The target is WD repeat-containing protein 55 (WDR55) from Arabidopsis thaliana: MEIDLGANAFGIDFHPSTNLVAAGLIDGHLHLYRYDSDSSLVRERKVRAHKESCRAVRFIDDGQRIVTASADCSILATDVETGAQVAHLENAHEDAVNTLINVTETTIASGDDKGCVKIWDTRQRSCSHEFNAHEDYISGMTFASDSMKLVVTSGDGTLSVCNLRTSKVQSQSEFSEDELLSVVIMKNGRKVICGTQNGTLLLYSWGFFKDCSDRFVDLAPNSVDALLKLDEDRLITGCDNGIISLVGILPNRIIQPIGSHDYPIEDLALSHDKKFLGSTAHDSMLKLWNLEEILEGSNVNSGNASGAAEDSDSDNDGMDLDNDPSKSSKGSKRKTKSKANTLNATNNFFADL

The starting binder is this nanobody, numbered sequentially along its chain: DVQLVESGGGLVQPGGSLRLSCAASGFTFSRYYVGWFRQAPGKEREFIGAISYSGGSTYYAVSEKGRFTISRDNSKNTLYLQMNSLRPEDTAVYYCAAQKRYFLGYTYEYDYWGQGTLVTVSS

Here is the predicted structure of the unmutated complex.
Amino acid sequence: MEIDLGANAFGIDFHPSTNLVAAGLIDGHLHLYRYDSDSSLVRERKVRAHKESCRAVRFIDDGQRIVTASADCSILATDVETGAQVAHLENAHEDAVNTLINVTETTIASGDDKGCVKIWDTRQRSCSHEFNAHEDYISGMTFASDSMKLVVTSGDGTLSVCNLRTSKVQSQSEFSEDELLSVVIMKNGRKVICGTQNGTLLLYSWGFFKDCSDRFVDLAPNSVDALLKLDEDRLITGCDNGIISLVGILPNRIIQPIGSHDYPIEDLALSHDKKFLGSTAHDSMLKLWNLEEILEGSNVNSGNASGAAEDSDSDNDGMDLDNDPSKSSKGSKRKTKSKANTLNATNNFFADL
Amino acid sequence: DVQLVESGGGLVQPGGSLRLSCAASGFTFSRYYVGWFRQAPGKEREFIGAISYSGGSTYYAVSEKGRFTISRDNSKNTLYLQMNSLRPEDTAVYYCAAQKRYFLGYTYEYDYWGQGTLVTVSS
Repeated sequence: MEIDLGANAFGIDFHPSTNLVAAGLIDGHLHLYRYDSDSSLVRERKVRAHKESCRAVRFIDDGQRIVTASADCSILATDVETGAQVAHLENAHEDAVNTLINVTETTIASGDDKGCVKIWDTRQRSCSHEFNAHEDYISGMTFASDSMKLVVTSGDGTLSVCNLRTSKVQSQSEFSEDELLSVVIMKNGRKVICGTQNGTLLLYSWGFFKDCSDRFVDLAPNSVDALLKLDEDRLITGCDNGIISLVGILPNRIIQPIGSHDYPIEDLALSHDKKFLGSTAHDSMLKLWNLEEILEGSNVNSGNASGAAEDSDSDNDGMDLDNDPSKSSKGSKRKTKSKANTLNATNNFFADL
Repeated sequence: DVQLVESGGGLVQPGGSLRLSCAASGFTFSRYYVGWFRQAPGKEREFIGAISYSGGSTYYAVSEKGRFTISRDNSKNTLYLQMNSLRPEDTAVYYCAAQKRYFLGYTYEYDYWGQGTLVTVSS
């Protein structure tokens, strides 16, 4: 199922318990869509969240609120039920904010166009950590909750590991010869997978971050702008050729296509029940792909009311797996501002990092 | 210093063709998405199209209807715009631009801009 958003979306996130999906748009709007099992996709709300592009979106507080980040350097919290602004961190960063992730129940992380990463306490509405390991835009972040470490990728071609317990950048990779655009943790925390601008996946062993331990080069030579962990052995890639693929890791292989857009993929996310994959691209489209059918590996005739002509897309497999939210990365350059750290934020909720 | 320098503009008759070039220096050209914009007098800057870093994918504004072709030569650090079947309404200053992240028509997402080259289509 699909809908025209009216503008390109940067980020997408699914509500943690209901059939609601949020998109942050390049024109600064936040859209909320309700979907159901009969493939209905309806806009429930449109909010003018920011004056410039809304580059990242995340549900927080058990889905009661949405946090958005923008090229206007601000972070905003919006109440899901009313659409009202509940907190606004004007000048949260000195430059455009590209990425958000959920860290703990009470903390979020944000990354900007100049390589600054900040950790925010949503109850105290304050910045608790700042990391400046990178010389170019932050492209992706993912969190290892068992060790309290944030893995950060950047357009400077490096990956860093920020230790939230010590407030220090614990390690940083050597230059990988390409920009790192996306990141996930897999193999029960033992491997970190990065997507690159040239289409290679770089595999780092946990704790040995100076250089990658393996490379997966069988993808097309198209940038891997989005990575999404499906389970500990499989991930989903979204590339700038518009192709969405299911990919196995160790052994490394392309398992099957899932779907496509005619334009570069911008972001991917999984629904709360893992039945749908959401994709956004430079075609102003939001598409939802039925993964439950894809994971069954065929057009399963299991008594659909309408005779079940599922189709064509390899995204018709169903699947039950862990889901780590890891990124909504975009990367873009913007003007700098002074170092004011003022904040108001609320919330948190993260059980499944 | 980063530079993008357009050339090949000039006066052309309606129905004619023109090829614009954009020479890049001061950055790793092959790692950037690059595109063309134009600005007619009294109008906002308008997206024409863009091309991926390898040249494998090209994207055009909906209004362009296949008259224009974008290409790049990474060995020469040069972006090209071939314009055919030119009309008086194509009269504008044409700009090249580069970005690390690809967003089709939004000018504030581009990192570097050229100074522009004037194309005039008139009899």

Every structure and binding effect described here is a computational prediction, not a measurement.

## Variant 1: F103Y

Swapping in F103Y, in CDR3, leaves the nanobody an equally poor predicted binder. The substitution adds a hydroxyl to the ring, but neither version settles into a reliable pose, so there are no contacts to compare. The starting design remains the incumbent, the best design so far.

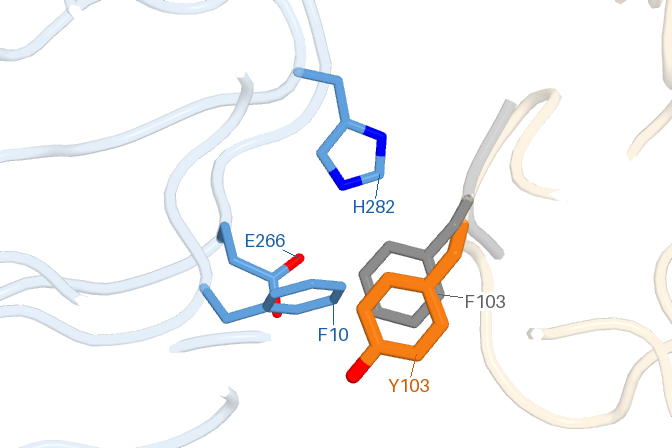
F103Y with the old binder laid onto the new pose, the old side chain in gray, the new in orange, and target F10, E266 and H282 in blue. Dashes in these pictures mark polar contacts in a single prediction; only those that persist from model to model count as bonds in the text.

## Variant 2: Y53W, S57R, L104M

With Y53W and S57R in CDR2 and L104M in CDR3, predicted affinity is unaltered and still poor. A larger ring, an added positive charge and a more flexible hydrophobic side chain together fail to define a binding mode. None is kept.

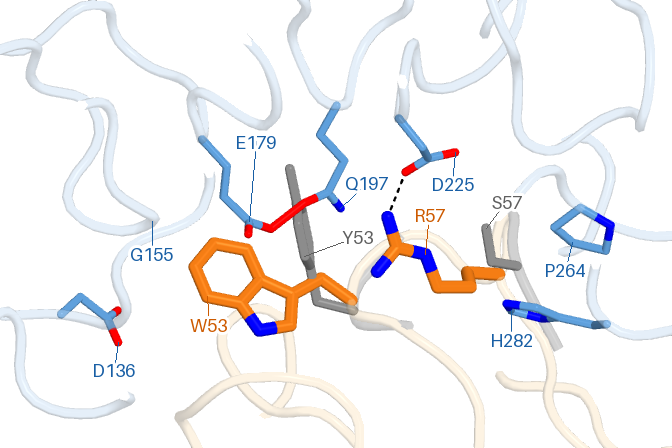
Y53W and S57R, old binder overlaid on the new pose, with target residues including E179, Q197 and D225.

## Variant 3: T107P

The T107P variant is expected to associate just as poorly as the incumbent. Proline restricts the CDR3 backbone, but the nanobody's placement stays uncertain, and the starting design stands.

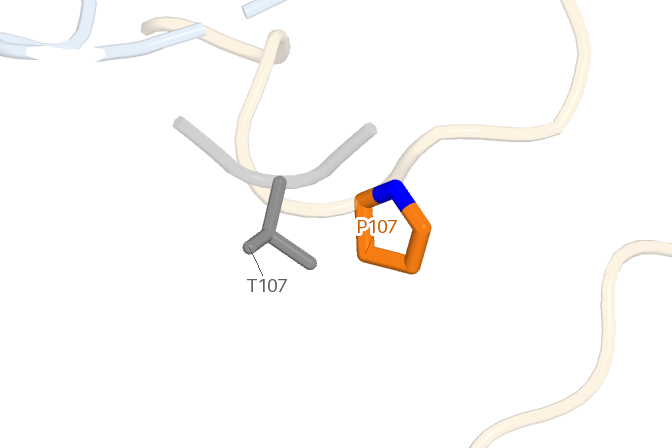
T107P, with no target residue close enough to draw.

## Variant 4: Y53R, L104S

Swapping in Y53R and L104S gives a stronger predicted binder. CDR2 trades an aromatic ring for a positive charge, while CDR3 trades a greasy side chain for a small polar one. The pose is still unreliable, so contacts cannot explain the gain or assign it to either substitution. Both go into the new incumbent.

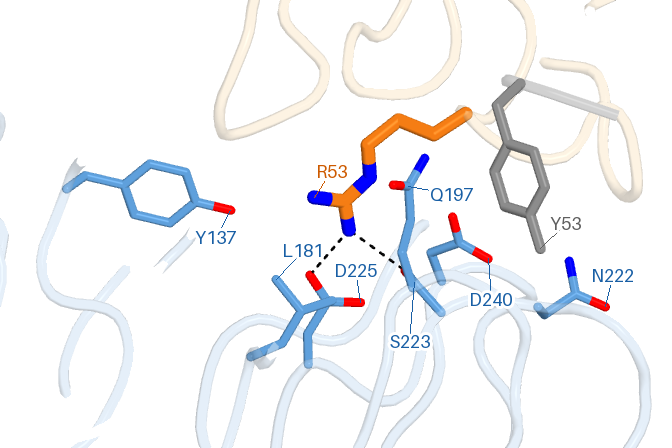
Y53R with target residues including Q197, S223, D225 and D240.

## Variant 5: Y33R, R53Y

For Y33R with R53Y, computed affinity is compromised. The pair effectively moves the arginine from CDR2 to CDR1 at the same net charge. There is no dependable pose to inspect, but the result suggests that the placement of these side chains matters beyond overall charge. The incumbent stays.

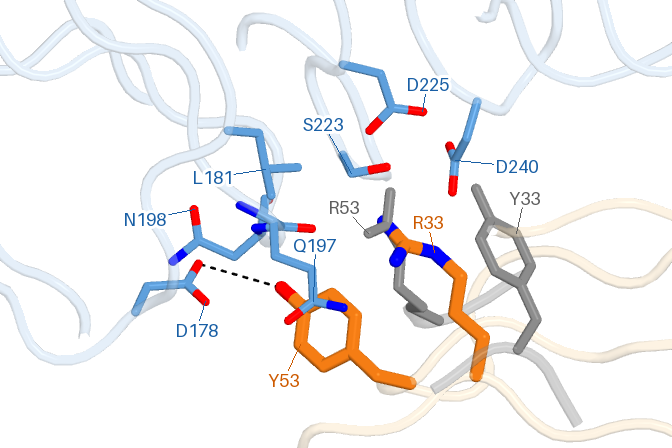
R53Y and Y33R with target residues including D178, Q197, D225 and D240.

## Variant 6: R53Y, K100R

The variant carrying R53Y and K100R probably associates less readily than the incumbent, going by the prediction. K100R preserves a positive charge in CDR3, whereas R53Y removes one from CDR2. That makes R53Y the likelier culprit, though no trustworthy contacts back this up. The pair is dropped.

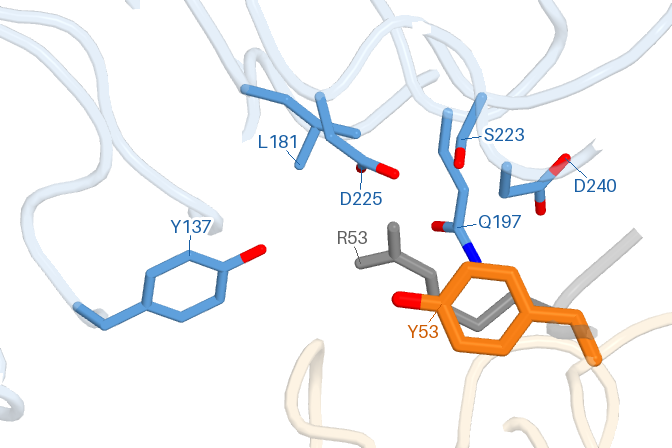
R53Y with target residues including Y137, Q197, D225 and D240.

## Variant 7: R53Y, Q99G

Introducing R53Y and Q99G leaves a weaker predicted binder. Glycine may loosen the base of CDR3, and the CDR2 arginine is gone again. With the pose unresolved, either could be responsible, and neither is kept.

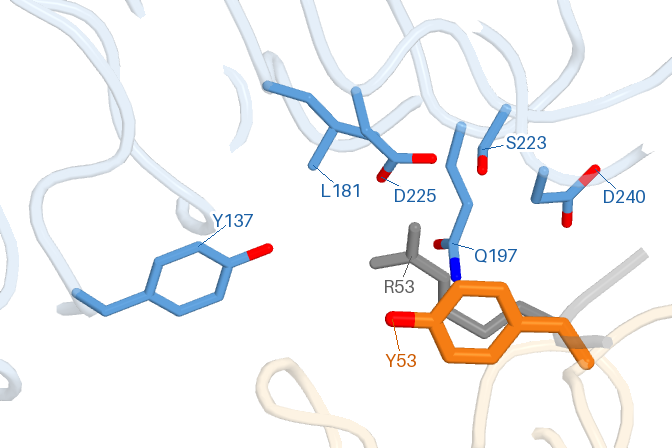
R53Y with target residues including L181, S223 and D240.

## Variant 8: Y33R, R53W

Modelled affinity for Y33R with R53W is reduced, again without a settled pose. Tryptophan at 53 does not rescue the Y33R combination. Every variant that gives up R53 has looked worse, which hints that arginine is useful there, although each carries a second substitution. The incumbent holds.

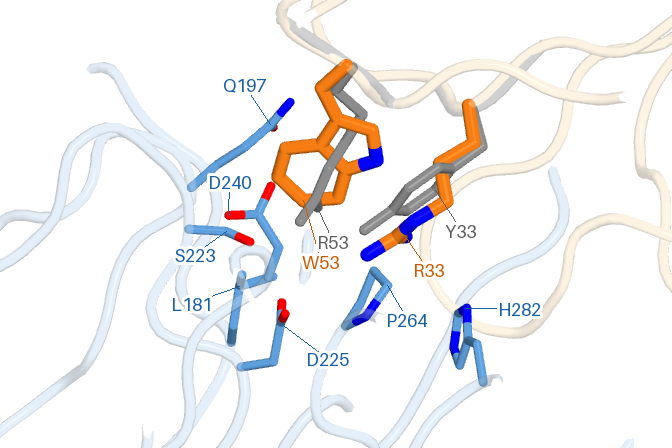
R53W and Y33R, old binder overlaid on the new pose, with target residues including D225, D240 and P264.

## Variant 9: K100R, S104I, E109Y

The variant combining K100R, S104I and E109Y, all in CDR3, is predicted to associate far more readily than the incumbent. It also adopts a well-defined pose. Binder R100 forms salt bridges with target D136 and E179. Binder I104 rests against target Y263 and H282, and its backbone hydrogen bonds to H282. Binder Y109 lies against target I26.

The chemistry offers plausible reasons. Arginine's broad guanidinium group can span carboxylates more easily than lysine's amine, and isoleucine gives the target's rings a nonpolar surface that serine lacks. Tyrosine suits a hydrophobic neighbor and removes a negative charge from a loop facing acidic residues. The credit cannot be divided, and all three enter the new incumbent.

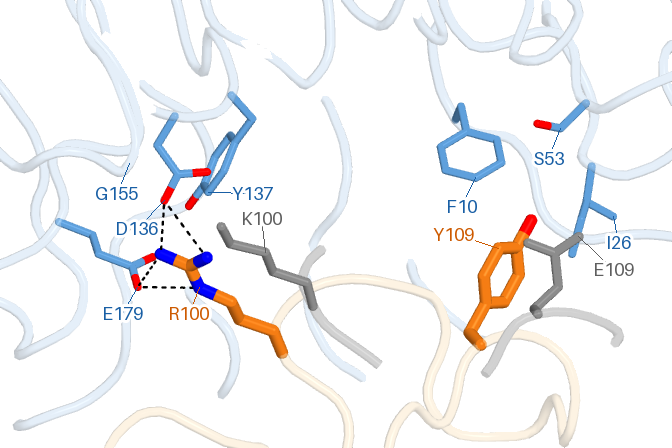
K100R and E109Y with target residues including F10, I26, D136 and E179.

## Variant 10: T107P

Swapping T107P into this background leaves an about equally good predicted binder. Neither threonine nor proline at this CDR3 position keeps steady contact with the target.

Elsewhere, binder Y33 leaves target D240 to pack against and hydrogen bond with target K333, and the backbone of binder S30 gains a hydrogen bond to target S332. Hydrogen bonds from binder R31 to the target's E177 backbone and from binder R53 to target S223 disappear. These shifts may simply offset one another. The incumbent is unchanged.

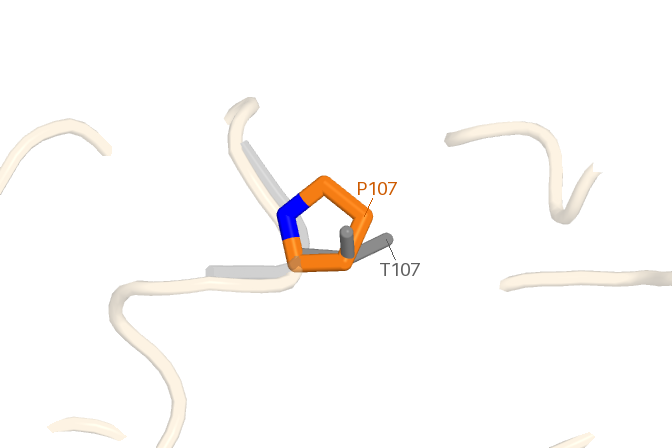
T107P, with no target residue within drawing distance.

## Variant 11: G35S, T107P, Y108D

With G35S in CDR1 and T107P and Y108D in CDR3, predicted affinity is improved. None of these positions consistently touches the target before or after. Binder F103, however, gains packing against target A9, while binder R31 loses its hydrogen bond to the target's E177 backbone.

Those contacts hardly account for the gain. An indirect effect on loop shape is possible, and since T107P alone is neutral, the benefit presumably needs at least one of its companions. All three are carried into the new incumbent.

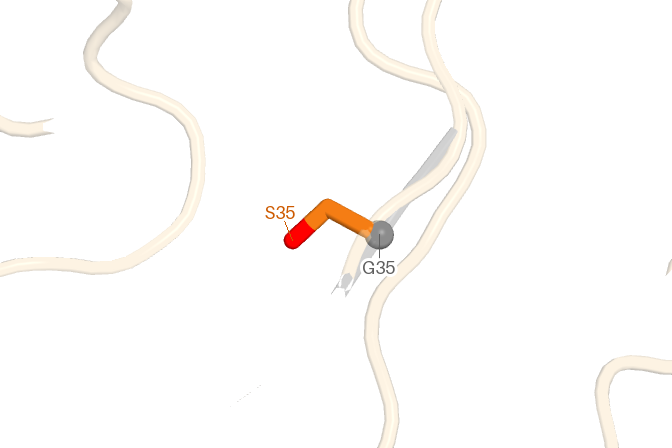
G35S, with no target residue near enough to show.

## Variant 12: I104G

The I104G variant is computed to associate less readily than the incumbent. In CDR3, isoleucine packs against target Y263 and H282 and makes a backbone hydrogen bond to H282, whereas glycine only grazes target N8 and H282. Nearby, binder Y102 loses its packing against target F10 and R55 and its hydrogen bond to R55.

New polar contacts appear, from the binder's S30 backbone, Y33 and R53 to target Q197, S223 and E179 respectively, but apparently do not compensate. Glycine probably costs both a hydrophobic anchor and the rigidity that positions Y102. I104 stays.

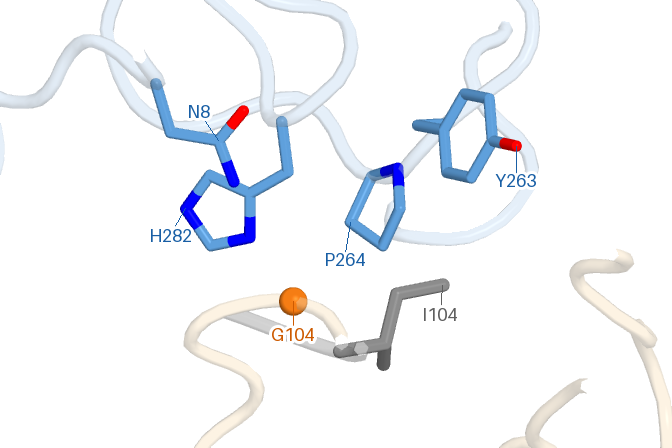
I104G with target N8, Y263, P264 and H282.

## Variant 13: S54T, D108Y, Y109E

Putting S54T into CDR2 and D108Y and Y109E into CDR3 yields a weaker predicted binder. Binder T54 keeps serine's hydrogen bond to the target's P221 backbone and adds packing against target N198. Binder Y108 now reaches target I26. At 109, tyrosine contacts both target F10 and I26, but glutamate retains only I26. Binder R31 and Y33 also gain packing against target E179 and P264, respectively.

Extra contacts evidently do not guarantee a better design. Replacing a ring with a carboxylate beside a hydrophobic patch is a plausible cause, though this variant does not isolate it. The incumbent stands.

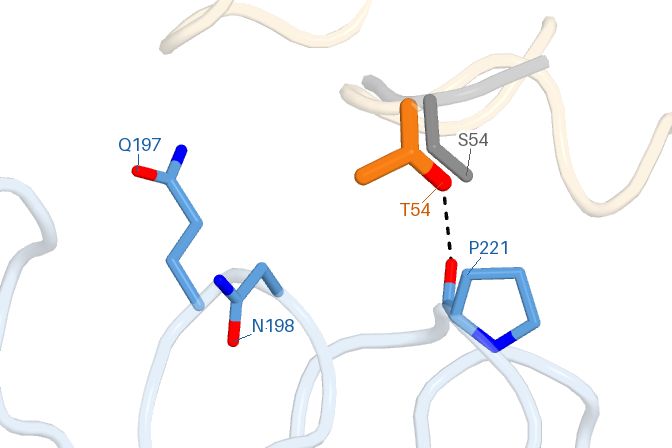
S54T with target Q197, N198 and P221.

## Variant 14: R101M

Predicted affinity for R101M is severely compromised. This CDR3 arginine forms a salt bridge with target D113 and lies against target Y137. Methionine preserves the Y137 contact but cannot pair with the carboxylate.

Gains elsewhere fall short: binder R53 forms a salt bridge with target D225, binder Y33 meets target P264, and the binder's S30 backbone hydrogen bonds to target Q197. Because this is a single substitution and the packing survives, the lost charge pair is the likeliest explanation. R101 stays.

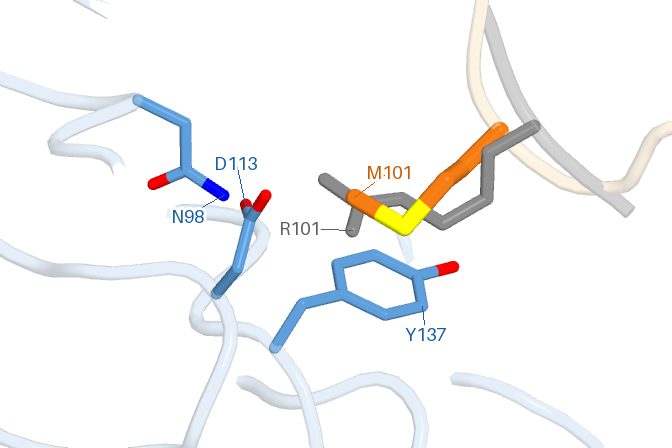
R101M with target N98, D113 and Y137.

## What the predictions favor

The best design overall is variant 11, predicted to bind far better than the start. It carries G35S, Y53R, K100R, L104I, T107P, Y108D and E109Y: DVQLVESGGGLVQPGGSLRLSCAASGFTFSRYYVSWFRQAPGKEREFIGAISRSGGSTYYAVSEKGRFTISRDNSKNTLYLQMNSLRPEDTAVYYCAAQRRYFIGYPDYYDYWGQGTLVTVSS

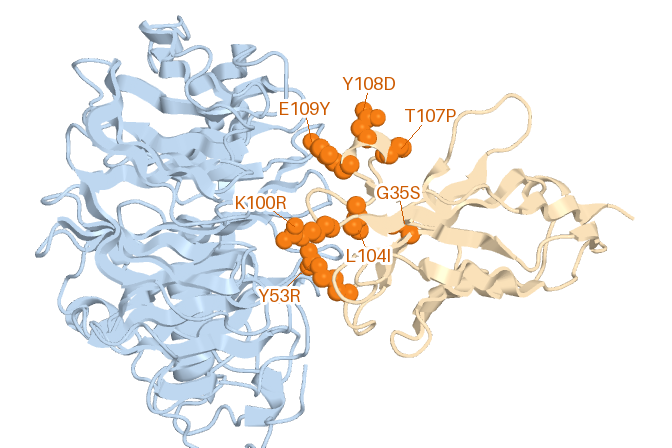
The final complex, with the target in pale blue, the binder in pale orange and side chains that differ from the start as orange spheres.

The predictions favor arginines facing the target's acidic residues. Binder R101 pairs with target D113, binder R100 with target D136 and E179, and binder R53 with target D240. The evidence is cleanest for R101, since the others only ever change alongside further substitutions.

They also favor aromatic and hydrophobic side chains along CDR3. Binder Y102 packs against target F10 and R55 and hydrogen bonds to R55 and D113. Binder F103 nestles among target N8, A9, F10, I26, E266 and H282, with binder Y106 and Y109 covering parts of the same patch. Binder I104 supplies nonpolar bulk against target Y263 and H282.

Outside CDR3, the modelled interface relies on hydrogen bonding groups. Binder Y33 and Y59 engage target D240, binder S54 and S57 reach target P221 and N222 respectively, and the binder's Y60 backbone meets target Y263. Positions 107 and 108 accept proline and aspartate without steady target contact.

The predictions argue most clearly against losing the charge at binder position 101 or putting glycine at 104. More tentatively, they disfavor an aromatic residue in place of R53 and an acidic one at 109.